Antibody recognition of a DUF5348 domain-containing protein

The antibody covered an acidic loop and the neighbouring strands of a DUF5348 domain-containing protein from Pseudomonadaceae, a surface on which carboxylates lay beside exposed leucine and isoleucine side chains.

Target sequence: MLKPGVRYLLIDLDESIPGYLLDNIYYEDGHRCGELKDGTFYYNMIDGITGEPKYPDGRAGHLDGMEIIRVGDGLRFRLEPEDA

Starting Fv: VH: EVQLQQSGPELVQPGASVKISCKTSGYTFTLHRMHWVKQSHGKSLEWIGGINPRKDKASYKQSFKDKATLTVDKSSSTAYMELNSLTSEDSAVYYCATGKIKYWGQGTLVTVSA VL: DILLTQSPAILSVSPGERVSFSCRASQSVGVYLHWFQQRINGSPRLLIEYASKLVSGIPSRFSGSGSGTDFTLTINSVESEDIADYYCQQMLQLPRTFGSGTKLEIK

Co-folded model of the target and the binder:
Amino acid sequence: MLKPGVRYLLIDLDESIPGYLLDNIYYEDGHRCGELKDGTFYYNMIDGITGEPKYPDGRAGHLDGMEIIRVGDGLRFRLEPEDA
Amino acid sequence: EVQLQQSGPELVQPGASVKISCKTSGYTFTLHRMHWVKQSHGKSLEWIGGINPRKDKASYKQSFKDKATLTVDKSSSTAYMELNSLTSEDSAVYYCATGKIKYWGQGTLVTVSA
Amino acid sequence: DILLTQSPAILSVSPGERVSFSCRASQSVGVYLHWFQQRINGSPRLLIEYASKLVSGIPSRFSGSGSGTDFTLTINSVESEDIADYYCQQMLQLPRTFGSGTKLEIK
């Protein structure tokens, strides 16, 4: 589904782009922040306010077609190839 | 410190056009849609449209499709709204806003003289 | 277009009281609903994003709740600086729409 070597932008309903996926690795501002593995979206960064993992087991969402659905609030981020 | 700095007030005659600028700083211009909002005196906020600066693609509320034109200049991180064929009903404060409408400009007063 | 109906049009309360603002959507917007404050002569200020998430820098006396079609903004102890107009706004779909607003007055 996701093509190797292609950056896929995560885009919310307001067209904001928090980061991108490249080869199933999730990046924010050039830093490796998580991954997409077996349909599960992992986010491994520490919450800057609490000092604890933002998602205690790393599970931040799941893939549904070409969208990432965030746990807790269900916010949707569509995946779009950077050059499309 | 995100800043959206709008151009100054406009006093214009009916039938004229005006172009309002919204110069941004403190964030990556291409990562957020820019929205434009109208507020007539004593009235609620009305969304005019928004522009995706990465794709240079605008969307408009139907009532503004023939009134407003949204553009961007990525090199200067500046968004523009042009209002054409002005009438007294266009007199309002106009805002730009970005970041899921979190950050707002200071507003630009447009007054169309009778 | 998604119509947002705010009630009441005016709330008049004493300092220290709890106040709640209502916003109803003509169809479900899920959690894609924001709350704004606008003081006289000021630009709107985002208070609550996604129905219930308090924006950084906003006092903790503000809170939001609801999903779908019915949403509430609450100030648990009103202060004089809270005199303003309050708006809800949906961001589920285009066109973005705002409620008609509720004016908060302090006695």

The prefixes H: and L: mark the antibody's heavy and light chains, and target residues carry no prefix. Numbering runs sequentially along each chain. All structures and binding outcomes here were predicted by computer rather than measured.

At the start, H:H35, H:K100, L:M91 and L:R96 surrounded D14 in the target's loop, while H:R33 and H:N52 met E15. On one flank H:R54 and H:K55 paired with E80, and on the other L:Y32 and L:Y50 rested against L75. Each mutant was made from, and compared with, the best design so far, called the incumbent.

1. L:R96E reversed the charge of a CDR-L3 arginine that formed a salt bridge with D14 and a hydrogen bond to the backbone of L13. The mutant was predicted to bind more weakly and was dropped. It could not be placed reliably on the target, but a carboxylate facing D14 would probably turn attraction into repulsion.

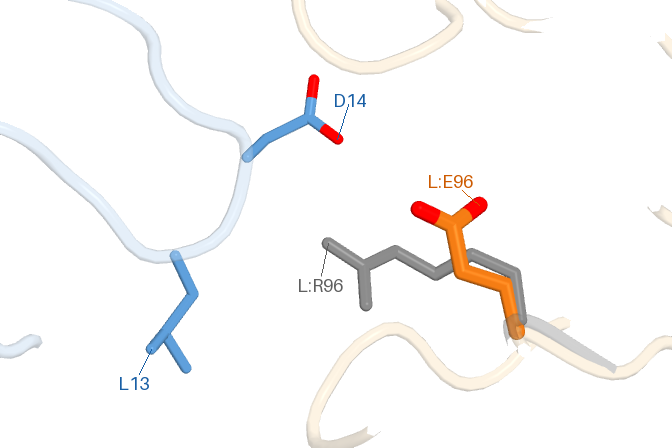
L:R96E overlaid on the incumbent's pose near L13 and D14, with the old side chain gray, the new one orange and target residues blue. Each close-up shows one of several predicted models, with close polar atoms joined by dashes; a bond that most other predictions lack is treated as absent in the text.

2. H:L31M, H:R54K and H:I101F altered all three heavy-chain CDRs. H:L31 lay against I17 and shared a backbone hydrogen bond with it, H:R54 touched L9 and paired with E80, and H:I101 grazed D14. Predicted binding was weaker, and the starting design stayed. The new contacts were uncertain, and no single substitution could be blamed.

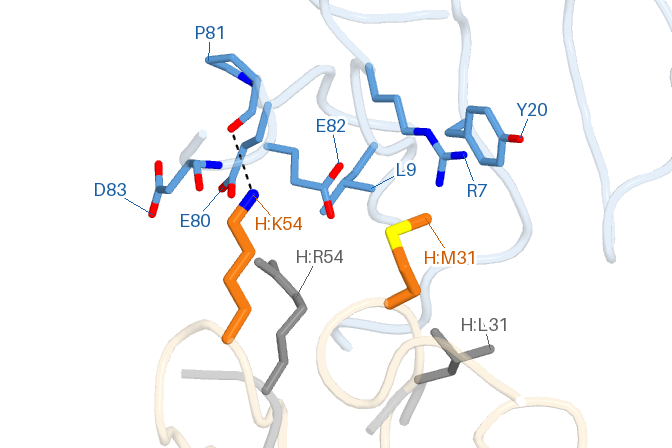
H:R54K and H:L31M, with target residues including L9, Y20 and E80.

3. L:M91Y put an aromatic ring in place of the CDR-L3 methionine that leaned on D14. This mutant was predicted to bind more weakly and was set aside. No dependable pose emerged, though a rigid ring may fit less easily than a flexible chain among the residues around D14.

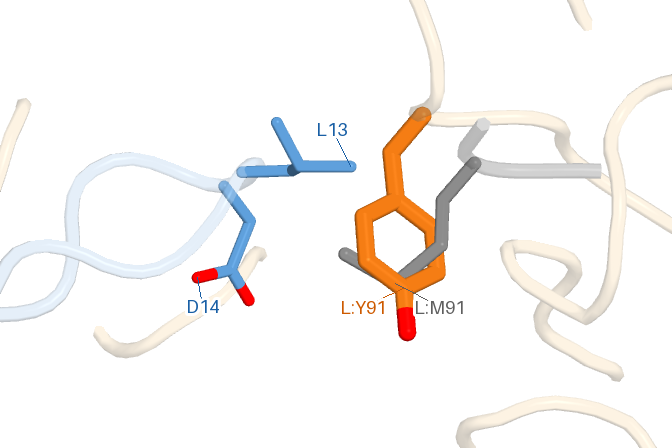
L:M91Y beside L13 and D14.

4. H:G99N added a side chain to a CDR-H3 glycine that only brushed D14. The mutant was predicted to bind more tightly and became the incumbent. The asparagine made just a glancing contact with S16, too little to explain the gain. It may instead have steadied the conformation of CDR-H3.

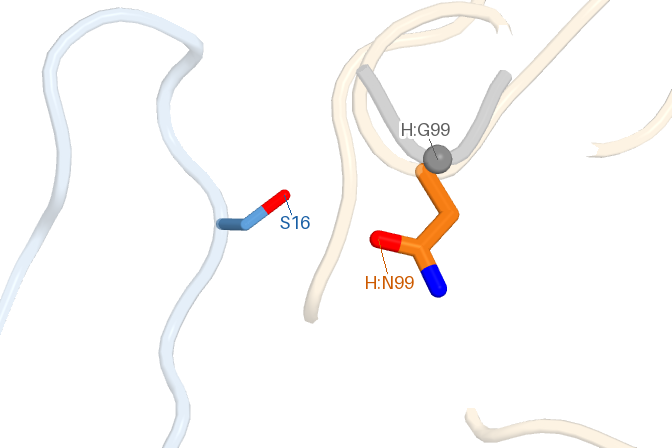
H:G99N beside S16.

5. H:L31I, H:R33H and L:V31I came together. In CDR-H1, H:L31 contacted I17 and H:R33 now formed salt bridges with D14 and E15, while L:V31 in CDR-L1 skimmed D73 and L75. The combination was predicted to bind far more weakly and was discarded. Its placement was unresolved. Losing the arginine was the likeliest cause, since histidine is shorter and mostly neutral, but that substitution was never tested alone.

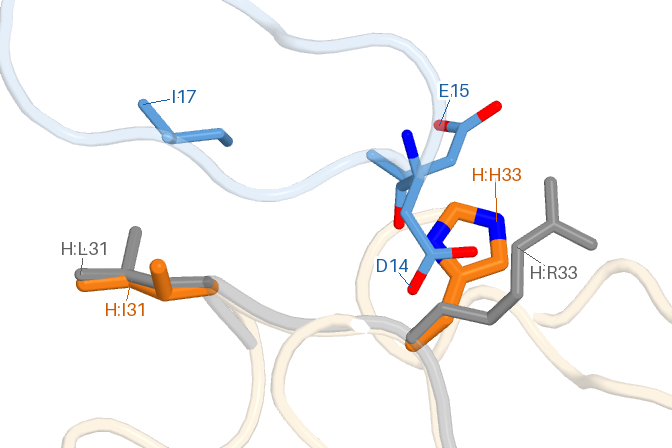
H:R33H and H:L31I overlaid on the incumbent's pose, with D14, E15 and I17.

6. H:K55S shortened a CDR-H2 lysine that paired with E80 but also sat near the positive R78. Much weaker binding was predicted, so the lysine was kept. Although the mutant gave no trustworthy pose, the result suggested that attraction to E80 outweighed any repulsion from R78.

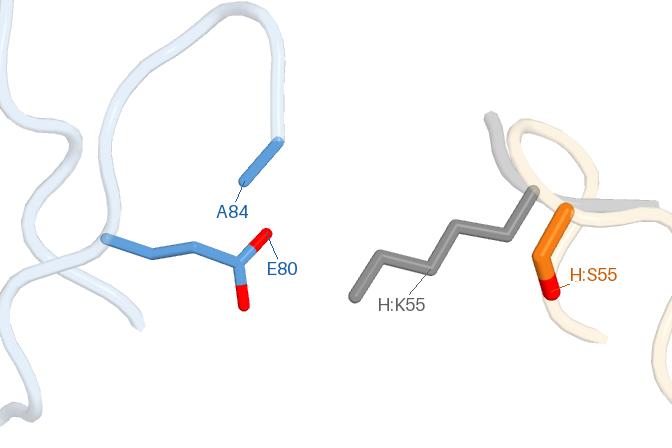
H:K55S overlaid on the incumbent's pose, with E80 and A84.

7. H:L31N exchanged the leucine lying on I17 for a polar residue of similar size. Predicted binding was about the same, and the incumbent stood. The asparagine preserved the packing and the backbone hydrogen bond, and added a hydrogen bond to the backbone of I17. That bond may merely have repaid the cost of taking the amide out of water.

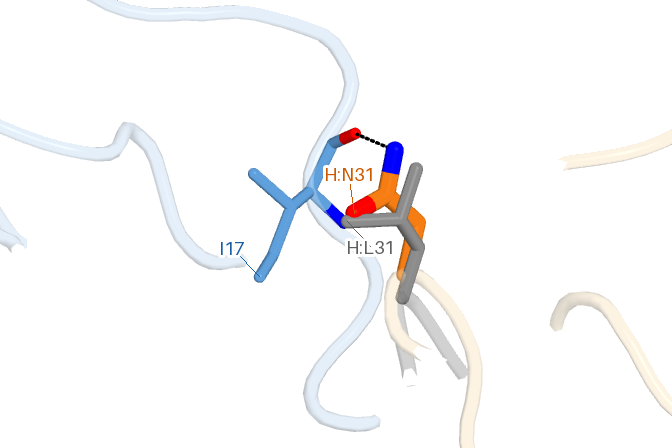
H:L31N beside I17.

8. H:L31N, at the I17 contact, was next combined with H:N52S and L:L92T. H:N52 in CDR-H2 hydrogen-bonded to E15, and L:L92 in CDR-L3 lightly touched L13. The mutant was predicted to bind more weakly and was not retained. The I17 and L13 contacts persisted, but the serine made no lasting contact with the target. As H:L31N alone had been neutral, the lost bond to E15 was a plausible cause, although L:L92T may have contributed.

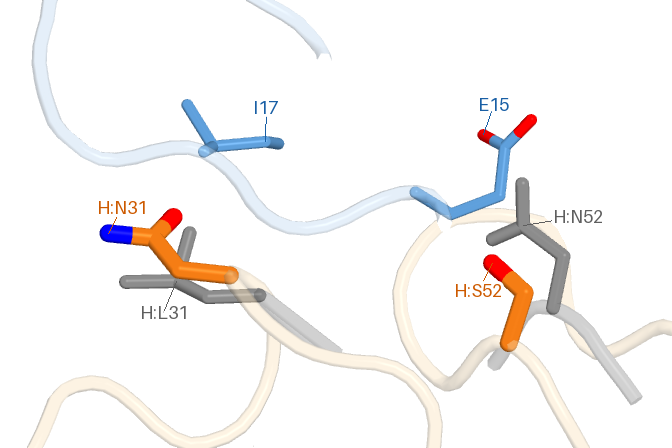
H:L31N and H:N52S, with E15 and I17.

9. H:L31R, H:H35L and L:L92V replaced, respectively, the leucine on I17, a CDR-H1 histidine hydrogen-bonded to D14, and the leucine at the edge of L13. The prediction was for far weaker binding, and none was carried forward. The complex was too uncertain to interpret. Leucine cannot donate a side-chain hydrogen bond to D14, which may have mattered, but the three effects could not be separated.

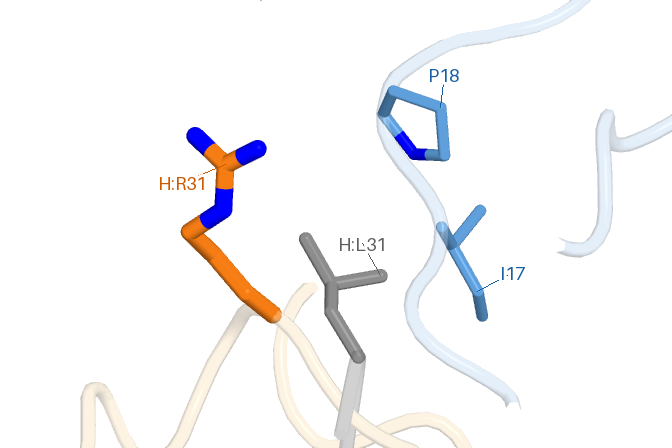
H:L31R near I17 and P18.

10. H:N99S trimmed the newly adopted CDR-H3 asparagine, which grazed S16, to a serine. The mutant was predicted to bind much more weakly, and the asparagine remained. No reliable pose was found. So faint a contact did not account for so large a loss, which hinted again at a role in shaping the loop.

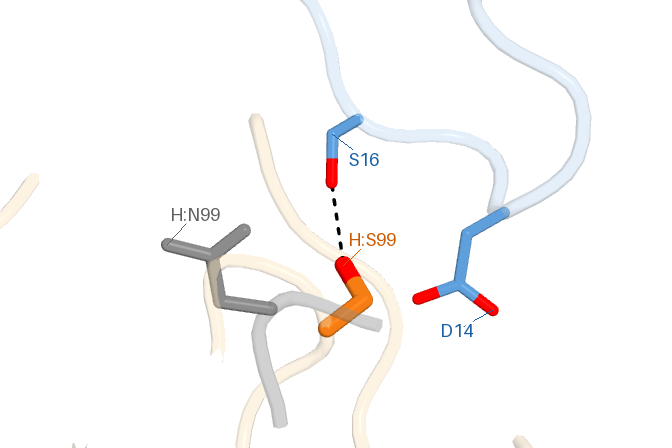
H:N99S near D14 and S16.

11. H:N99Q lengthened the same side chain beside S16 by a methylene group. Predicted binding was essentially unchanged, leaving the incumbent in place. The glutamine had no persistent target contact. With both amides faring better than glycine or serine, their bulk or hydrogen bonding perhaps acted within the antibody itself.

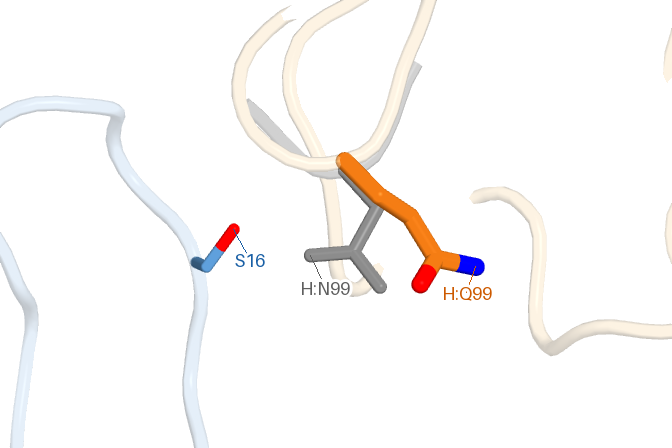
H:N99Q near S16.

12. H:H32E, H:N52H and H:K55N changed a CDR-H1 histidine that pressed against and hydrogen-bonded to S16, the asparagine bonded to E15, and the lysine paired with E80. The mutant was predicted to bind far more weakly and was dropped. Its contacts could not be assigned. Removing the lysine had already been costly in mutant 6, and a new carboxylate near the acidic loop may have added to the loss.

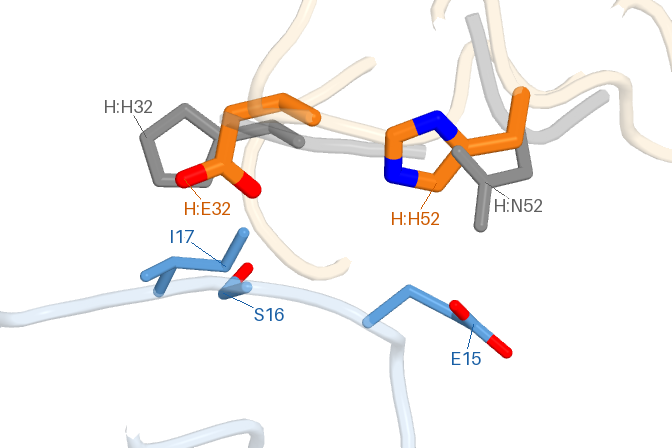
H:N52H and H:H32E overlaid on the incumbent's pose, with E15, S16 and I17.

13. H:L31Y placed a large aromatic residue where the leucine met I17. It was predicted to bind about as tightly as the incumbent, which was retained. The tyrosine kept the packing and backbone hydrogen bond with I17, while H:K100 lost its backbone hydrogen bond to D14. Tolerance of both asparagine and tyrosine suggested that this position worked largely through its main chain.

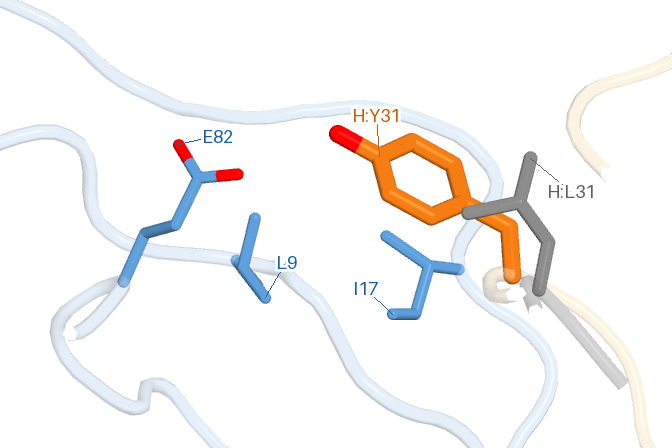
H:L31Y with L9, I17 and E82.

14. L:Y50F removed the hydroxyl from a CDR-L2 tyrosine that rested on L75. Tighter binding was predicted, and this mutant became the incumbent. The phenylalanine still lay on L75, and elsewhere H:K100 gained a hydrogen bond to S16. The ring apparently sufficed for this hydrophobic contact, and shedding the hydroxyl may have made it easier to bury.

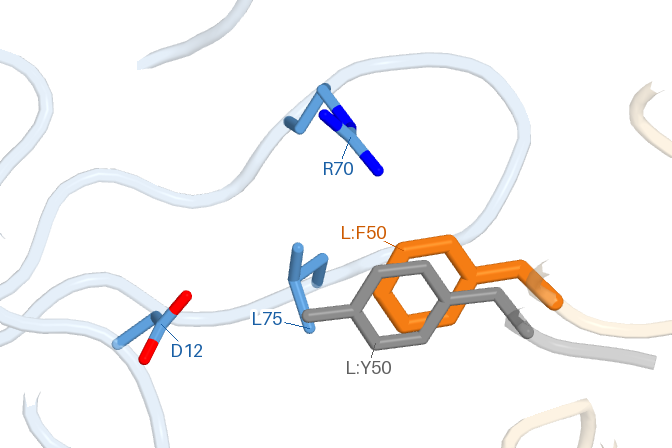
L:Y50F with D12, R70 and L75.

15. L:V55I enlarged a CDR-L2 valine that had no regular contact with the target. Predicted binding hardly moved, and the valine stayed. The isoleucine just reached I49, probably burying too little surface to matter.

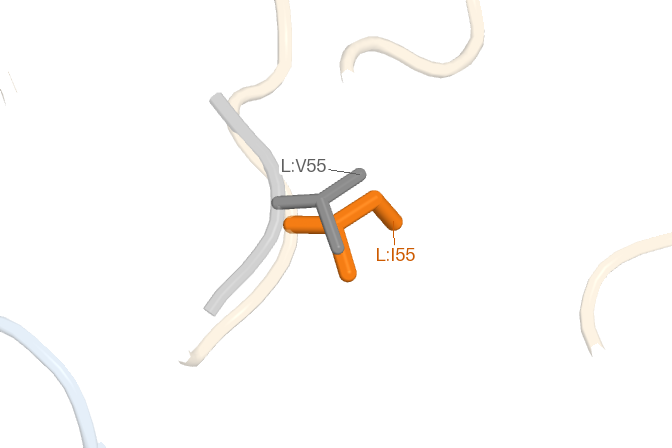
L:V55I, with no target residue near enough to be drawn.

16. H:I101L, L:L33F and L:L94E changed residues in CDR-H3, CDR-L1 and CDR-L3, none of which consistently touched the target in the incumbent. The mutant was predicted to bind more tightly, and all three substitutions were carried forward. The new residues made no stable target contacts either, but H:K100 came to lie against D12 and gave up its backbone hydrogen bond to D14. An indirect adjustment of the loops seemed likely, though no one substitution could be credited.

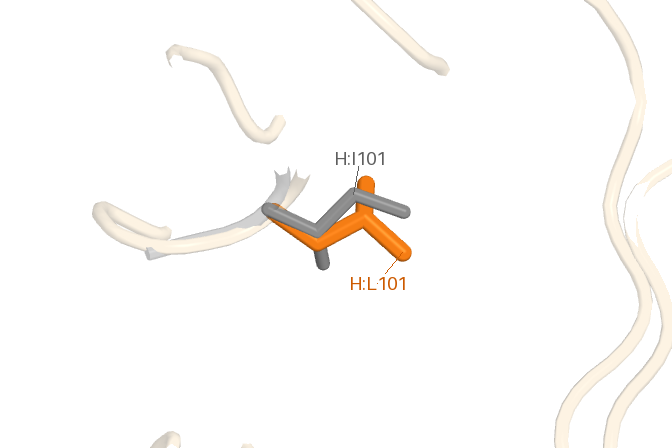
H:I101L, with no target residue near enough to be drawn.

17. H:N52Y replaced the CDR-H2 asparagine hydrogen-bonded to E15 with a tyrosine. The mutant was predicted to bind far more weakly and was discarded. The ring settled against I17 and made no bond to E15. In addition, H:R33 lost its salt bridge with E15, H:H32 its packing against S16, and H:K100 its packing against D12. The bulky ring probably disturbed the fit along the target's loop.

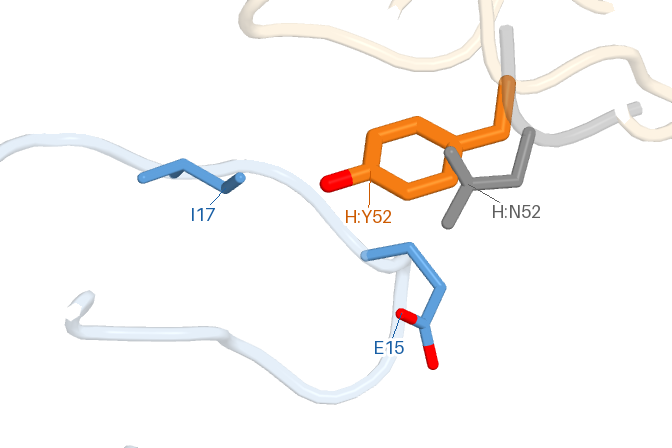
H:N52Y with E15 and I17.

The best design overall was mutant 16, which carried H:G99N, H:I101L, L:L33F, L:Y50F and L:L94E. It was predicted to bind far more tightly than the starting antibody, and its interface was modelled with confidence.

Final Fv: VH: EVQLQQSGPELVQPGASVKISCKTSGYTFTLHRMHWVKQSHGKSLEWIGGINPRKDKASYKQSFKDKATLTVDKSSSTAYMELNSLTSEDSAVYYCATNKLKYWGQGTLVTVSA VL: DILLTQSPAILSVSPGERVSFSCRASQSVGVYFHWFQQRINGSPRLLIEFASKLVSGIPSRFSGSGSGTDFTLTINSVESEDIADYYCQQMLQEPRTFGSGTKLEIK

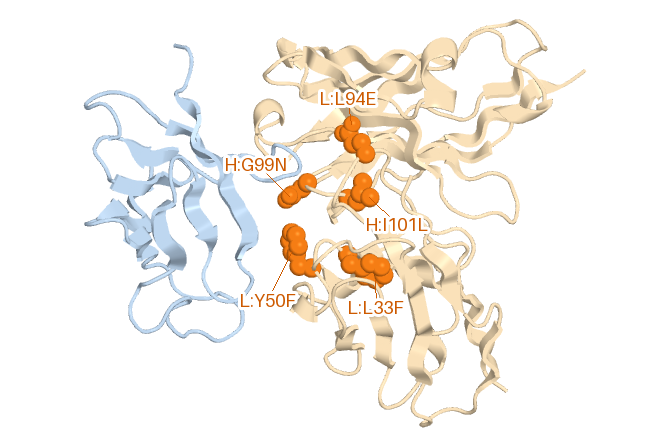
The final complex, with the target pale blue, the antibody pale orange and the side chains that differ from the start as orange spheres.

The predictions favored a binder that met the target's carboxylates with positive charges and hydrogen-bond donors: H:K100 at D12, L:R96 and H:H35 at D14, H:R33 across D14 and E15, a compact amide at H:N52 for E15, and H:R54 and H:K55 at E80. L:K53 also paired with D73, though it was never varied. The hydrophobic patch of L13 and L75 was covered by the rings of L:Y32 and L:F50, with phenylalanine preferred to tyrosine at the latter. An amide side chain was favored at H:N99 despite little direct contact, whereas H:L31 could become asparagine or tyrosine with its backbone bond to I17 intact.

The predictions argued against placing negative charge opposite D14, removing the lysine beside E80, shrinking H:N99 to serine, or putting a bulky ring in place of H:N52 or L:M91. The favored changes left the charged contact residues in place and adjusted their neighbours.